Scientist: The target is the immunity protein Imm1 from Paenibacillus: MYANDFNGEIVINTESQVVEFIRNRPAFNANQFIFTFEEIGIPQLCAFVRDDYCVLYFLDSEQKGTFASYGEDNIRDETITFYENVHGAEVVLASTMVITVKQMTDACTEFFKTKTRPTCIKWMEL

The starting nanobody, numbered sequentially along its chain, is: QVQLQESGGGLVQPGGSLRLSCAASGRTFGALGMGWFRQAPGKGREFVASISGIGGSTDYTDSVKGRFTISRDNAKNTMYLQMNNLKPEDTATYYCARNRPFRGSRDPEDYAHWGQGTQVTVSS

The predicted pose of the binder on its target:
Amino acid sequence: MYANDFNGEIVINTESQVVEFIRNRPAFNANQFIFTFEEIGIPQLCAFVRDDYCVLYFLDSEQKGTFASYGEDNIRDETITFYENVHGAEVVLASTMVITVKQMTDACTEFFKTKTRPTCIKWMEL
Amino acid sequence: QVQLQESGGGLVQPGGSLRLSCAASGRTFGALGMGWFRQAPGKGREFVASISGIGGSTDYTDSVKGRFTISRDNAKNTMYLQMNNLKPEDTATYYCARNRPFRGSRDPEDYAHWGQGTQVTVSS
Repeated sequence: MYANDFNGEIVINTESQVVEFIRNRPAFNANQFIFTFEEIGIPQLCAFVRDDYCVLYFLDSEQKGTFASYGEDNIRDETITFYENVHGAEVVLASTMVITVKQMTDACTEFFKTKTRPTCIKWMEL
Repeated sequence: QVQLQESGGGLVQPGGSLRLSCAASGRTFGALGMGWFRQAPGKGREFVASISGIGGSTDYTDSVKGRFTISRDNAKNTMYLQMNNLKPEDTATYYCARNRPFRGSRDPEDYAHWGQGTQVTVSS
């Protein structure tokens, strides 16, 4: 599996490598993880993380479309700021999309094993 | 198969404007990071601007900040570079590129797909 974060791209071959990789926080107590199997970049799992906040996106296919995580937690703020690089490129996302670090971990490990959209979290079709 | 095609280059006077276009294939276009790079004769490819697929965050090299604007129209599968107040030092071949992940990058080595380039010449 091709795995990408703020530090660049590596190849992941085991589930334990997925779990270790997603612990990295190179800047702002944040990262952006991107997982692919194919050179065309679909299917693709993207995970934003900052502090304890996570938002996931899934690119399924041209026919099936794109999905965002849907959280049930009541977060006071309407939006949460995430980052796309070590230079502080901001991405402001709706708090209703936020899931836990454990849910992110479970989703990333499921994608590694199945190569399909994780079923362990709730999704909203975009 | 991803296909990228630049257009909108040409000859302009200093202080003039051009809008470059990059047409891409596939409906997942809006979900991928995109960038503009340029290459002057005898030099390597230089980062100009990038745009993310998610949130639409932008990044620019310092020499173009405030003059160039990157944008995308996901309905048309097209990325744009609006270039204002053009200078002779902006003369180059301009390339669009697509990253595998959502994220744009300043490093040309992170881009998997490239267009063929369009020439921009800024001369009096």

All structures and outcomes here are computed predictions, with no experimental testing behind them.

What does R100Y/R103G do in the first round?

Colleague: It underperforms in silico. Both swaps are in the binder's CDR3. In the parent, R100 forms salt bridges with target E9 and E39, while R103 hydrogen-bonds to target N4, Q32 and the backbone of D5. Neither tyrosine nor glycine supplies that charge, and the variant has no reliable placement on the target.

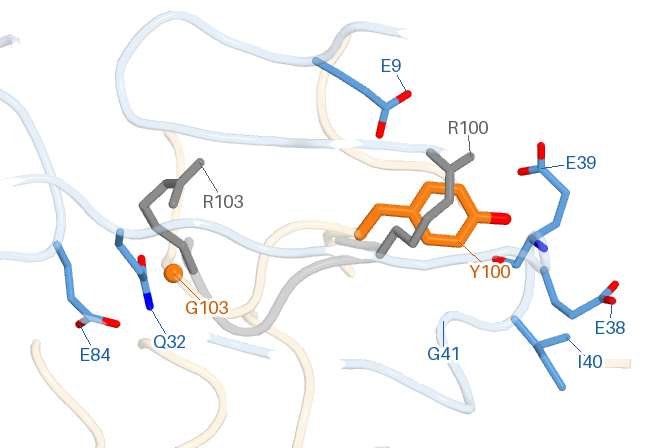
R100Y/R103G is overlaid on the parent's pose near target E9, Q32 and E39, with old side chains gray, new ones orange and target residues blue. Dashes in these pictures mark polar contacts in a single prediction; the text counts only contacts that most of the models share.

Scientist: And S52H/R103N, on the same parent?

Colleague: Predicted affinity falls, and the pose is uncertain. The binder's S52, in CDR2, hydrogen-bonds to target E84. Histidine may be too bulky to copy that, and asparagine too short to reach R103's partners. Either could be responsible.

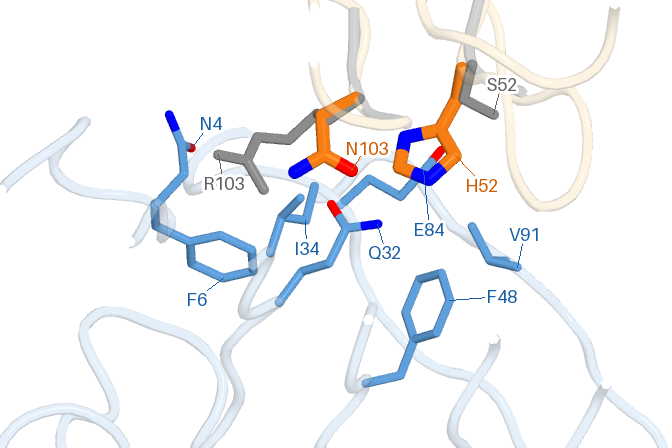
S52H/R103N is laid onto the parent's pose beside target N4, Q32 and E84.

Scientist: What about R27S/R100Q?

Colleague: That is predicted to bind worse, with no dependable pose. The binder's R27, in CDR1, lies against target E62, and R100 pairs with target E9 and E39. Removing positive charge from both acidic patches plausibly weakens this parent's hold.

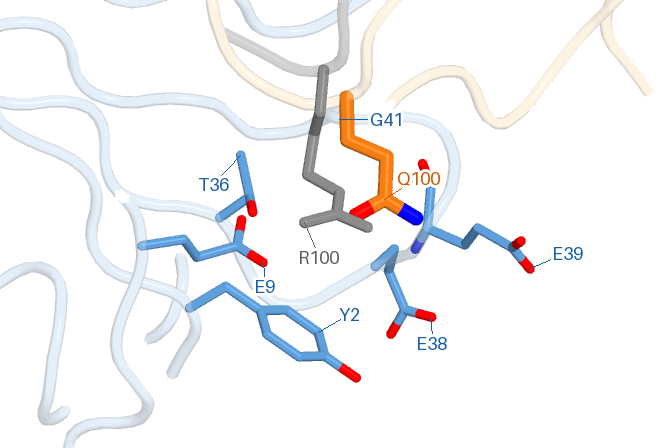
R100Q is shown with target E9, T36 and E39.

Scientist: How does L32I/R100I fare?

Colleague: It underperforms in silico. The binder's L32, in CDR1, only grazes target I40, Q44 and L59, so it has little contact to lose. Isoleucine at 100 cannot form the parent's salt bridges, which makes it the likelier cause, but the variant's placement is too doubtful to tell.

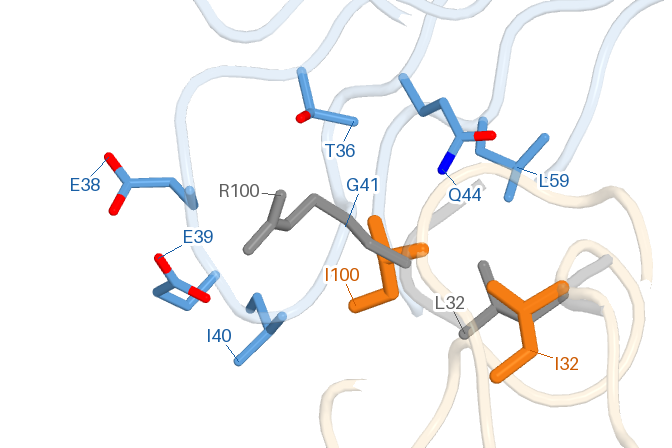
L32I/R100I is overlaid on the parent's pose near target E39, I40, Q44 and L59.

Scientist: The next round is S52L/R103E.

Colleague: Predicted affinity drops, and no convincing complex emerges. Leucine lacks the hydroxyl that binder S52 offers target E84. Binder R103 also rests against E84, so glutamate there could bring like charges together.

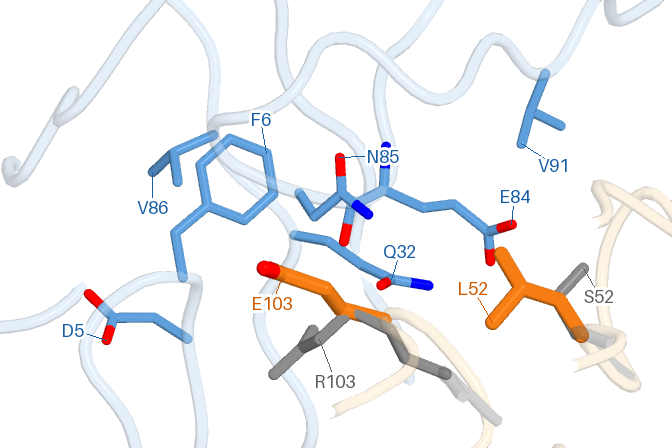
S52L/R103E is laid onto the parent's pose beside target D5, Q32 and E84.

Scientist: What happens with S57A/R103P?

Colleague: The variant is predicted to bind worse. The binder's S57, in CDR2, also hydrogen-bonds to target E84, and alanine removes its hydroxyl. Proline gives up R103's side-chain hydrogen bonds and constrains the CDR3 backbone. With the pose unresolved, these remain possible explanations.

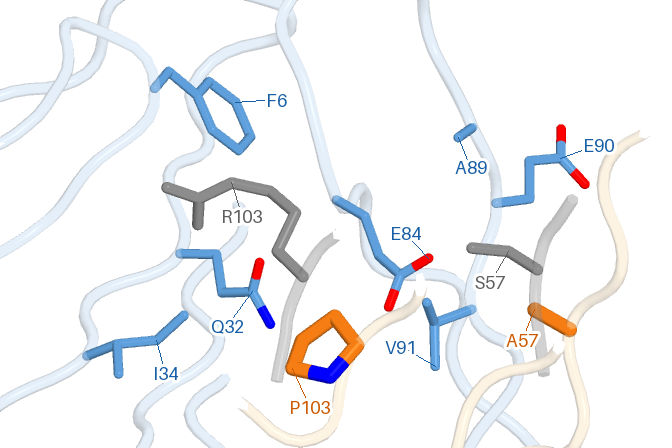
S57A/R103P is shown with target Q32, I34 and E84.

Scientist: And L32M/S52D?

Colleague: It underperforms in silico, again without a trustworthy pose. Methionine keeps the binder's lightly engaged position 32 hydrophobic. Aspartate at 52 puts an acid where serine bonded to target E84, so repulsion is a reasonable guess.

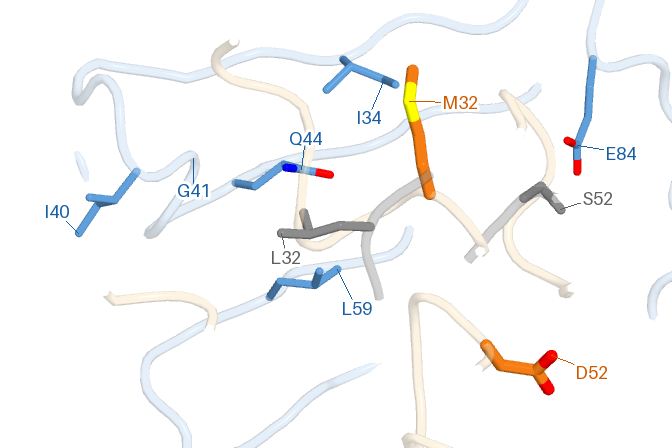
L32M/S52D appears beside target I40, Q44, L59 and E84.

Scientist: What comes of F102I/R103I?

Colleague: Predicted affinity falls. The binder's F102, in CDR3, sits against target I34, Q44, C46 and L59, and its backbone hydrogen-bonds to Q44. Isoleucine may fill that largely hydrophobic site less well than a flat ring, while the other swap removes R103's polar group. The variant cannot be placed with confidence.

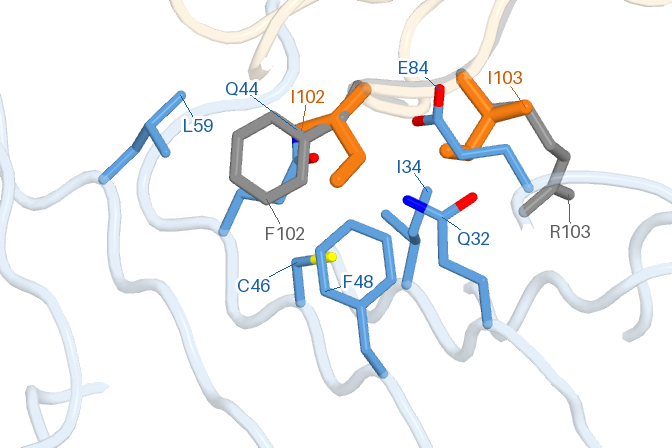
F102I/R103I is overlaid on the parent's pose near target Q32, I34, Q44, C46 and L59.

Scientist: What does P101L do?

Colleague: It outperforms the parent in silico by a wide margin and becomes the new parent. In the binder's CDR3, proline touched target I34, whereas leucine meets target Q44, and the pose shifts. Binder R27 gains a salt bridge to target E125, and binder T28 and A31 reach target L59 and T66, respectively. Binder R103 loses its hydrogen bond to target Q32. Removing proline's constraint may let the loop settle differently, spreading the benefit well beyond the swap.

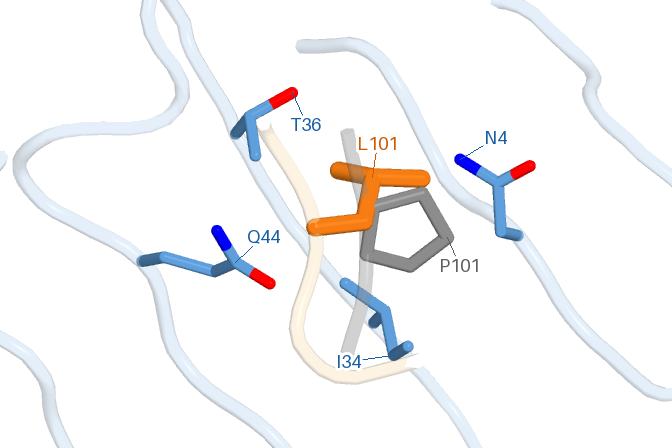
P101L is shown with target N4, I34, T36 and Q44.

Scientist: With L101 in place, how does G55D do?

Colleague: It is predicted to bind far worse, and no reliable pose remains. The binder's G55, in CDR2, just brushes target E84, E90 and V91. Aspartate probably suffers repulsion from those glutamates, so even a position with little contact can be sensitive to charge.

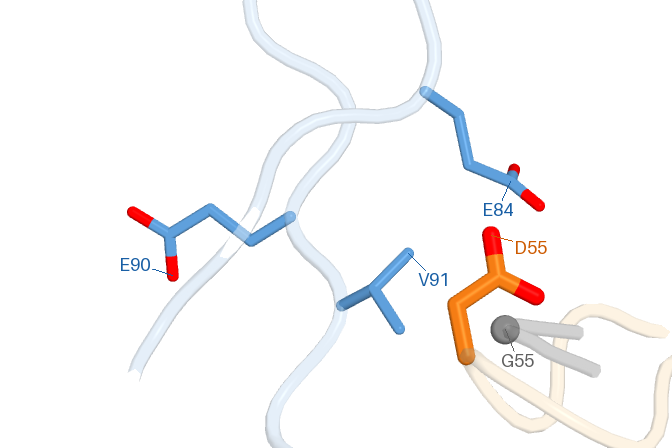
G55D is shown beside target E84, E90 and V91.

Scientist: Next is A31Y/L32Y.

Colleague: Predicted affinity rises, and both CDR1 swaps are carried forward. Binder A31 touched target T66, and tyrosine extends that contact to Y57 and L126. Binder Y32 keeps leucine's contact with target L59. In CDR2, I54 gains target V91 while losing C46, and G56 gains a backbone hydrogen bond to target E84. Broader aromatic packing may help, though neither swap can be credited alone.

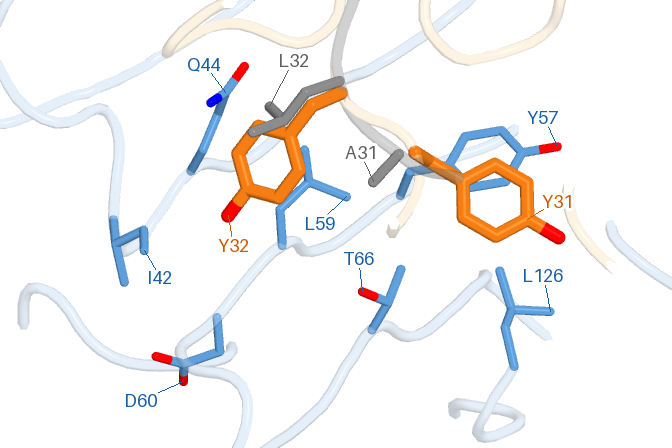
A31Y/L32Y is shown with target Y57, L59, T66 and L126.

Scientist: What about S52K/F102Y on that parent?

Colleague: Predicted affinity falls steeply. Binder K52 trades serine's hydrogen bond for a salt bridge with target E84, and Y102 hydrogen-bonds to E84 too. But Y102 loses phenylalanine's contacts with target I34, Y57 and L59, along with the backbone bond to Q44. The added hydroxyl may draw the ring out of its hydrophobic seat, although lysine could share the blame. The new polar contacts do not appear to compensate.

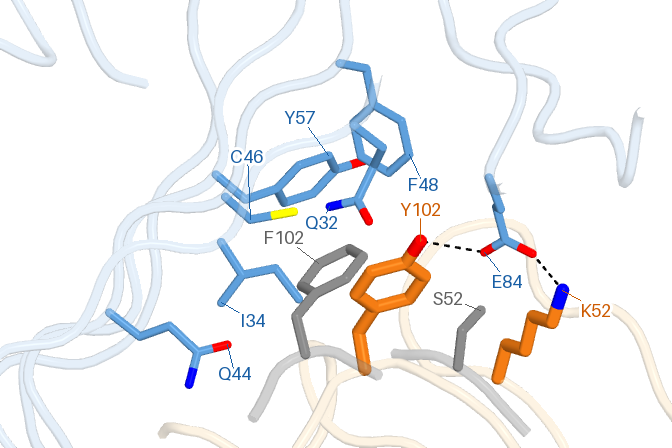
S52K/F102Y appears among target I34, Q44, C46, F48 and E84.

Scientist: And T28F?

Colleague: It underperforms badly in silico. In the binder's CDR1, threonine touched target E62, and phenylalanine adds I42, L59 and S61. Elsewhere, binder S57 gains a hydrogen bond to target E84, but Y31 loses target Y57, I54 loses target V91, and G56 loses its backbone bond to E84. The large ring seems to make local contacts at the expense of the overall fit.

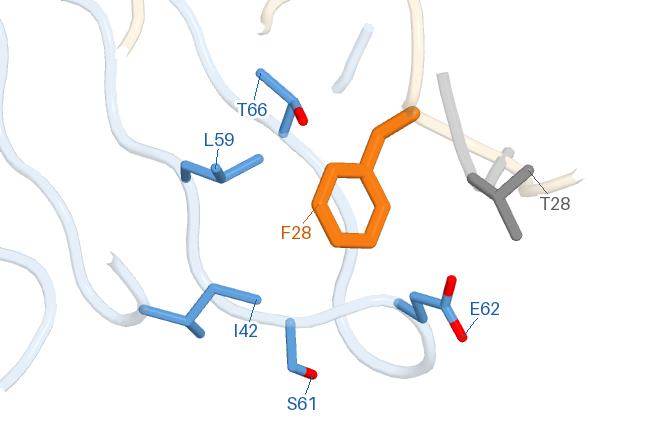
T28F is shown with target I42, L59, S61 and E62.

Scientist: How does G56T/R103L compare?

Colleague: It is predicted to bind worse. Binder G56 bonded to target E84 through its backbone, while threonine hydrogen-bonds to E84 and the backbone of E90. Leucine at 103 keeps arginine's contact with target I34 but loses N4. Losing arginine's reach or glycine's flexibility could matter, but the contacts do not settle it.

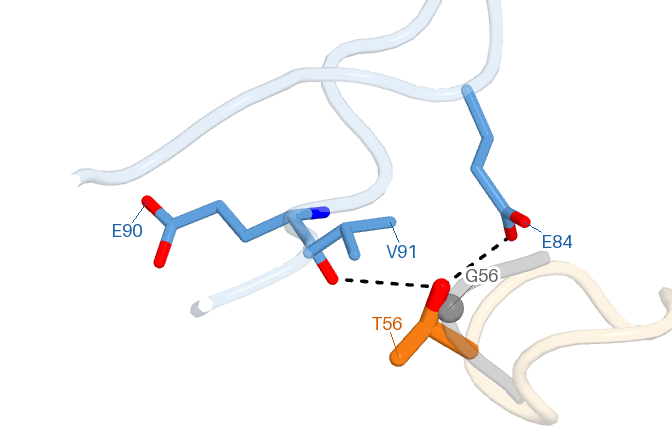
G56T is shown beside target E84, E90 and V91.

Scientist: What does S57Q/R100W give?

Colleague: Predicted affinity is essentially unchanged, so the parent stays. Binder Q57 retains serine's contact and backbone bond with target E84. Binder W100, like arginine, lies against target E39 and I40 and bonds to Q44 through its backbone. In this parent, R100 no longer has its original salt bridges, which may explain why replacing it is tolerated here.

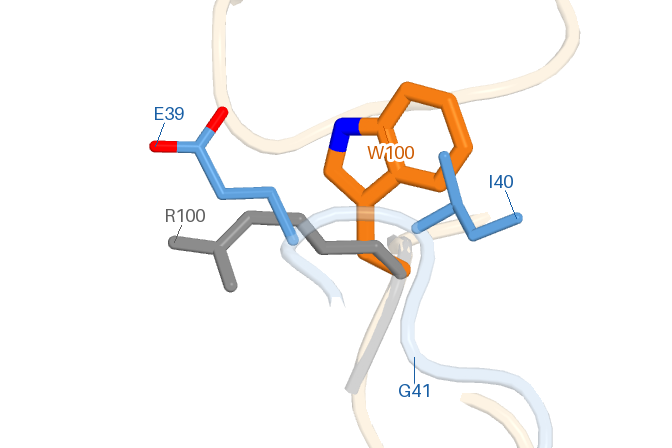
R100W is shown with target E39, I40 and G41.

Scientist: And G55V/R100N?

Colleague: That outperforms the parent in silico and replaces it. Where binder G55 only skimmed target E84, valine makes hydrophobic contact with target Y57. Binder N100 keeps arginine's contacts and adds a hydrogen bond to the backbone of target E39, a job suited to a short amide. The pose shifts as well: binder R27 forms a salt bridge with target E62, and binder T28 and Y31 reach target I42. Binder Y31 gives up target Y57 and L126, and Y32 leaves target L59. Either swap, or the resulting fit, could account for the gain.

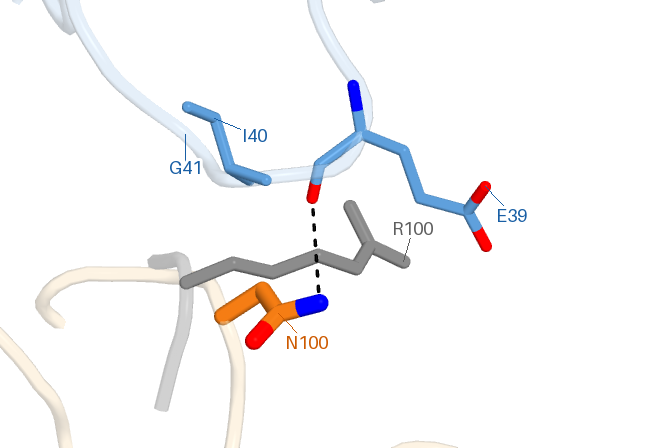
R100N is shown beside target E39, I40 and G41.

Scientist: What happens with Y32I/S57D?

Colleague: Predicted affinity drops sharply, and the pose becomes unreliable. In the parent, binder Y32 hydrogen-bonds to the backbone of target I40, and binder S57 to target E84. Isoleucine has no polar side-chain group to offer, and aspartate would face another acid, so both are plausible liabilities.

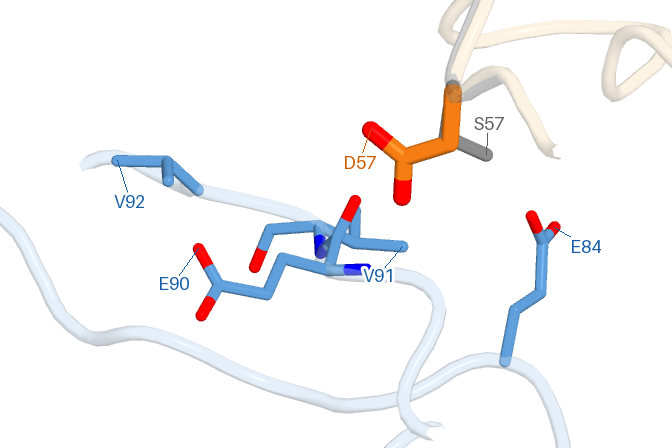
S57D is overlaid on the parent's pose near target E84, E90 and V91.

Scientist: Which design comes out best overall?

Colleague: The one carrying A31Y/L32Y/G55V/R100N/P101L. It is predicted to bind far better than the start, with a confidently modelled interface.

Its sequence is: QVQLQESGGGLVQPGGSLRLSCAASGRTFGYYGMGWFRQAPGKGREFVASISGIVGSTDYTDSVKGRFTISRDNAKNTMYLQMNNLKPEDTATYYCARNNLFRGSRDPEDYAHWGQGTQVTVSS

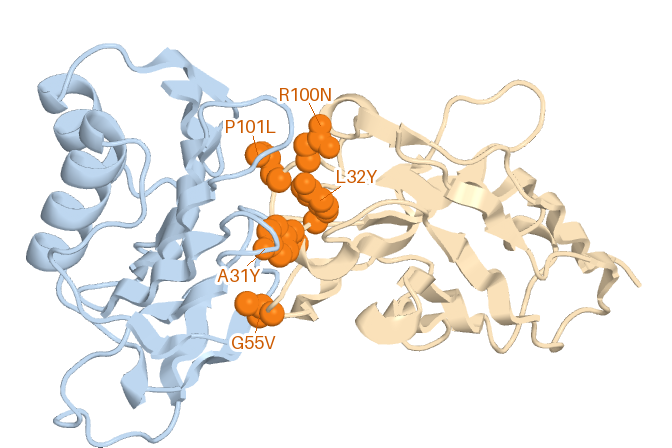
The whole final complex shows the target in pale blue, the binder in pale orange and the changed side chains as orange spheres.

Scientist: So what does this target want from a binder?

Colleague: The predictions favor a hydrophobic center with polar contacts around it. In the binder's CDR3, they favor F102 against target C46, F48 and L59, with leucine rather than proline at 101, ending up against target N4 and I34. The backbones of binder 100 and 102 bond to target Q44. Position 100 accepts a neutral amide in the final pose, while R103 reaches target D5, Q32 and I34. Every variant replacing R103 underperforms in silico, though each carries another swap.

In CDR1, they favor Y31 across target I42, L59 and T66, Y32 bonding to target I40, and R27 paired with target E62. In CDR2, they favor hydrophobic I54 and V55 against target Y57, and a neutral polar residue such as S57 beside target E84.

They disfavor a bulky ring at binder 28 and acids facing target E84 and E90, most clearly at binder 55. Replacing F102 also looks risky, although that evidence comes from paired swaps. Extra contacts at one position appear worthwhile only when the rest of the interface still fits.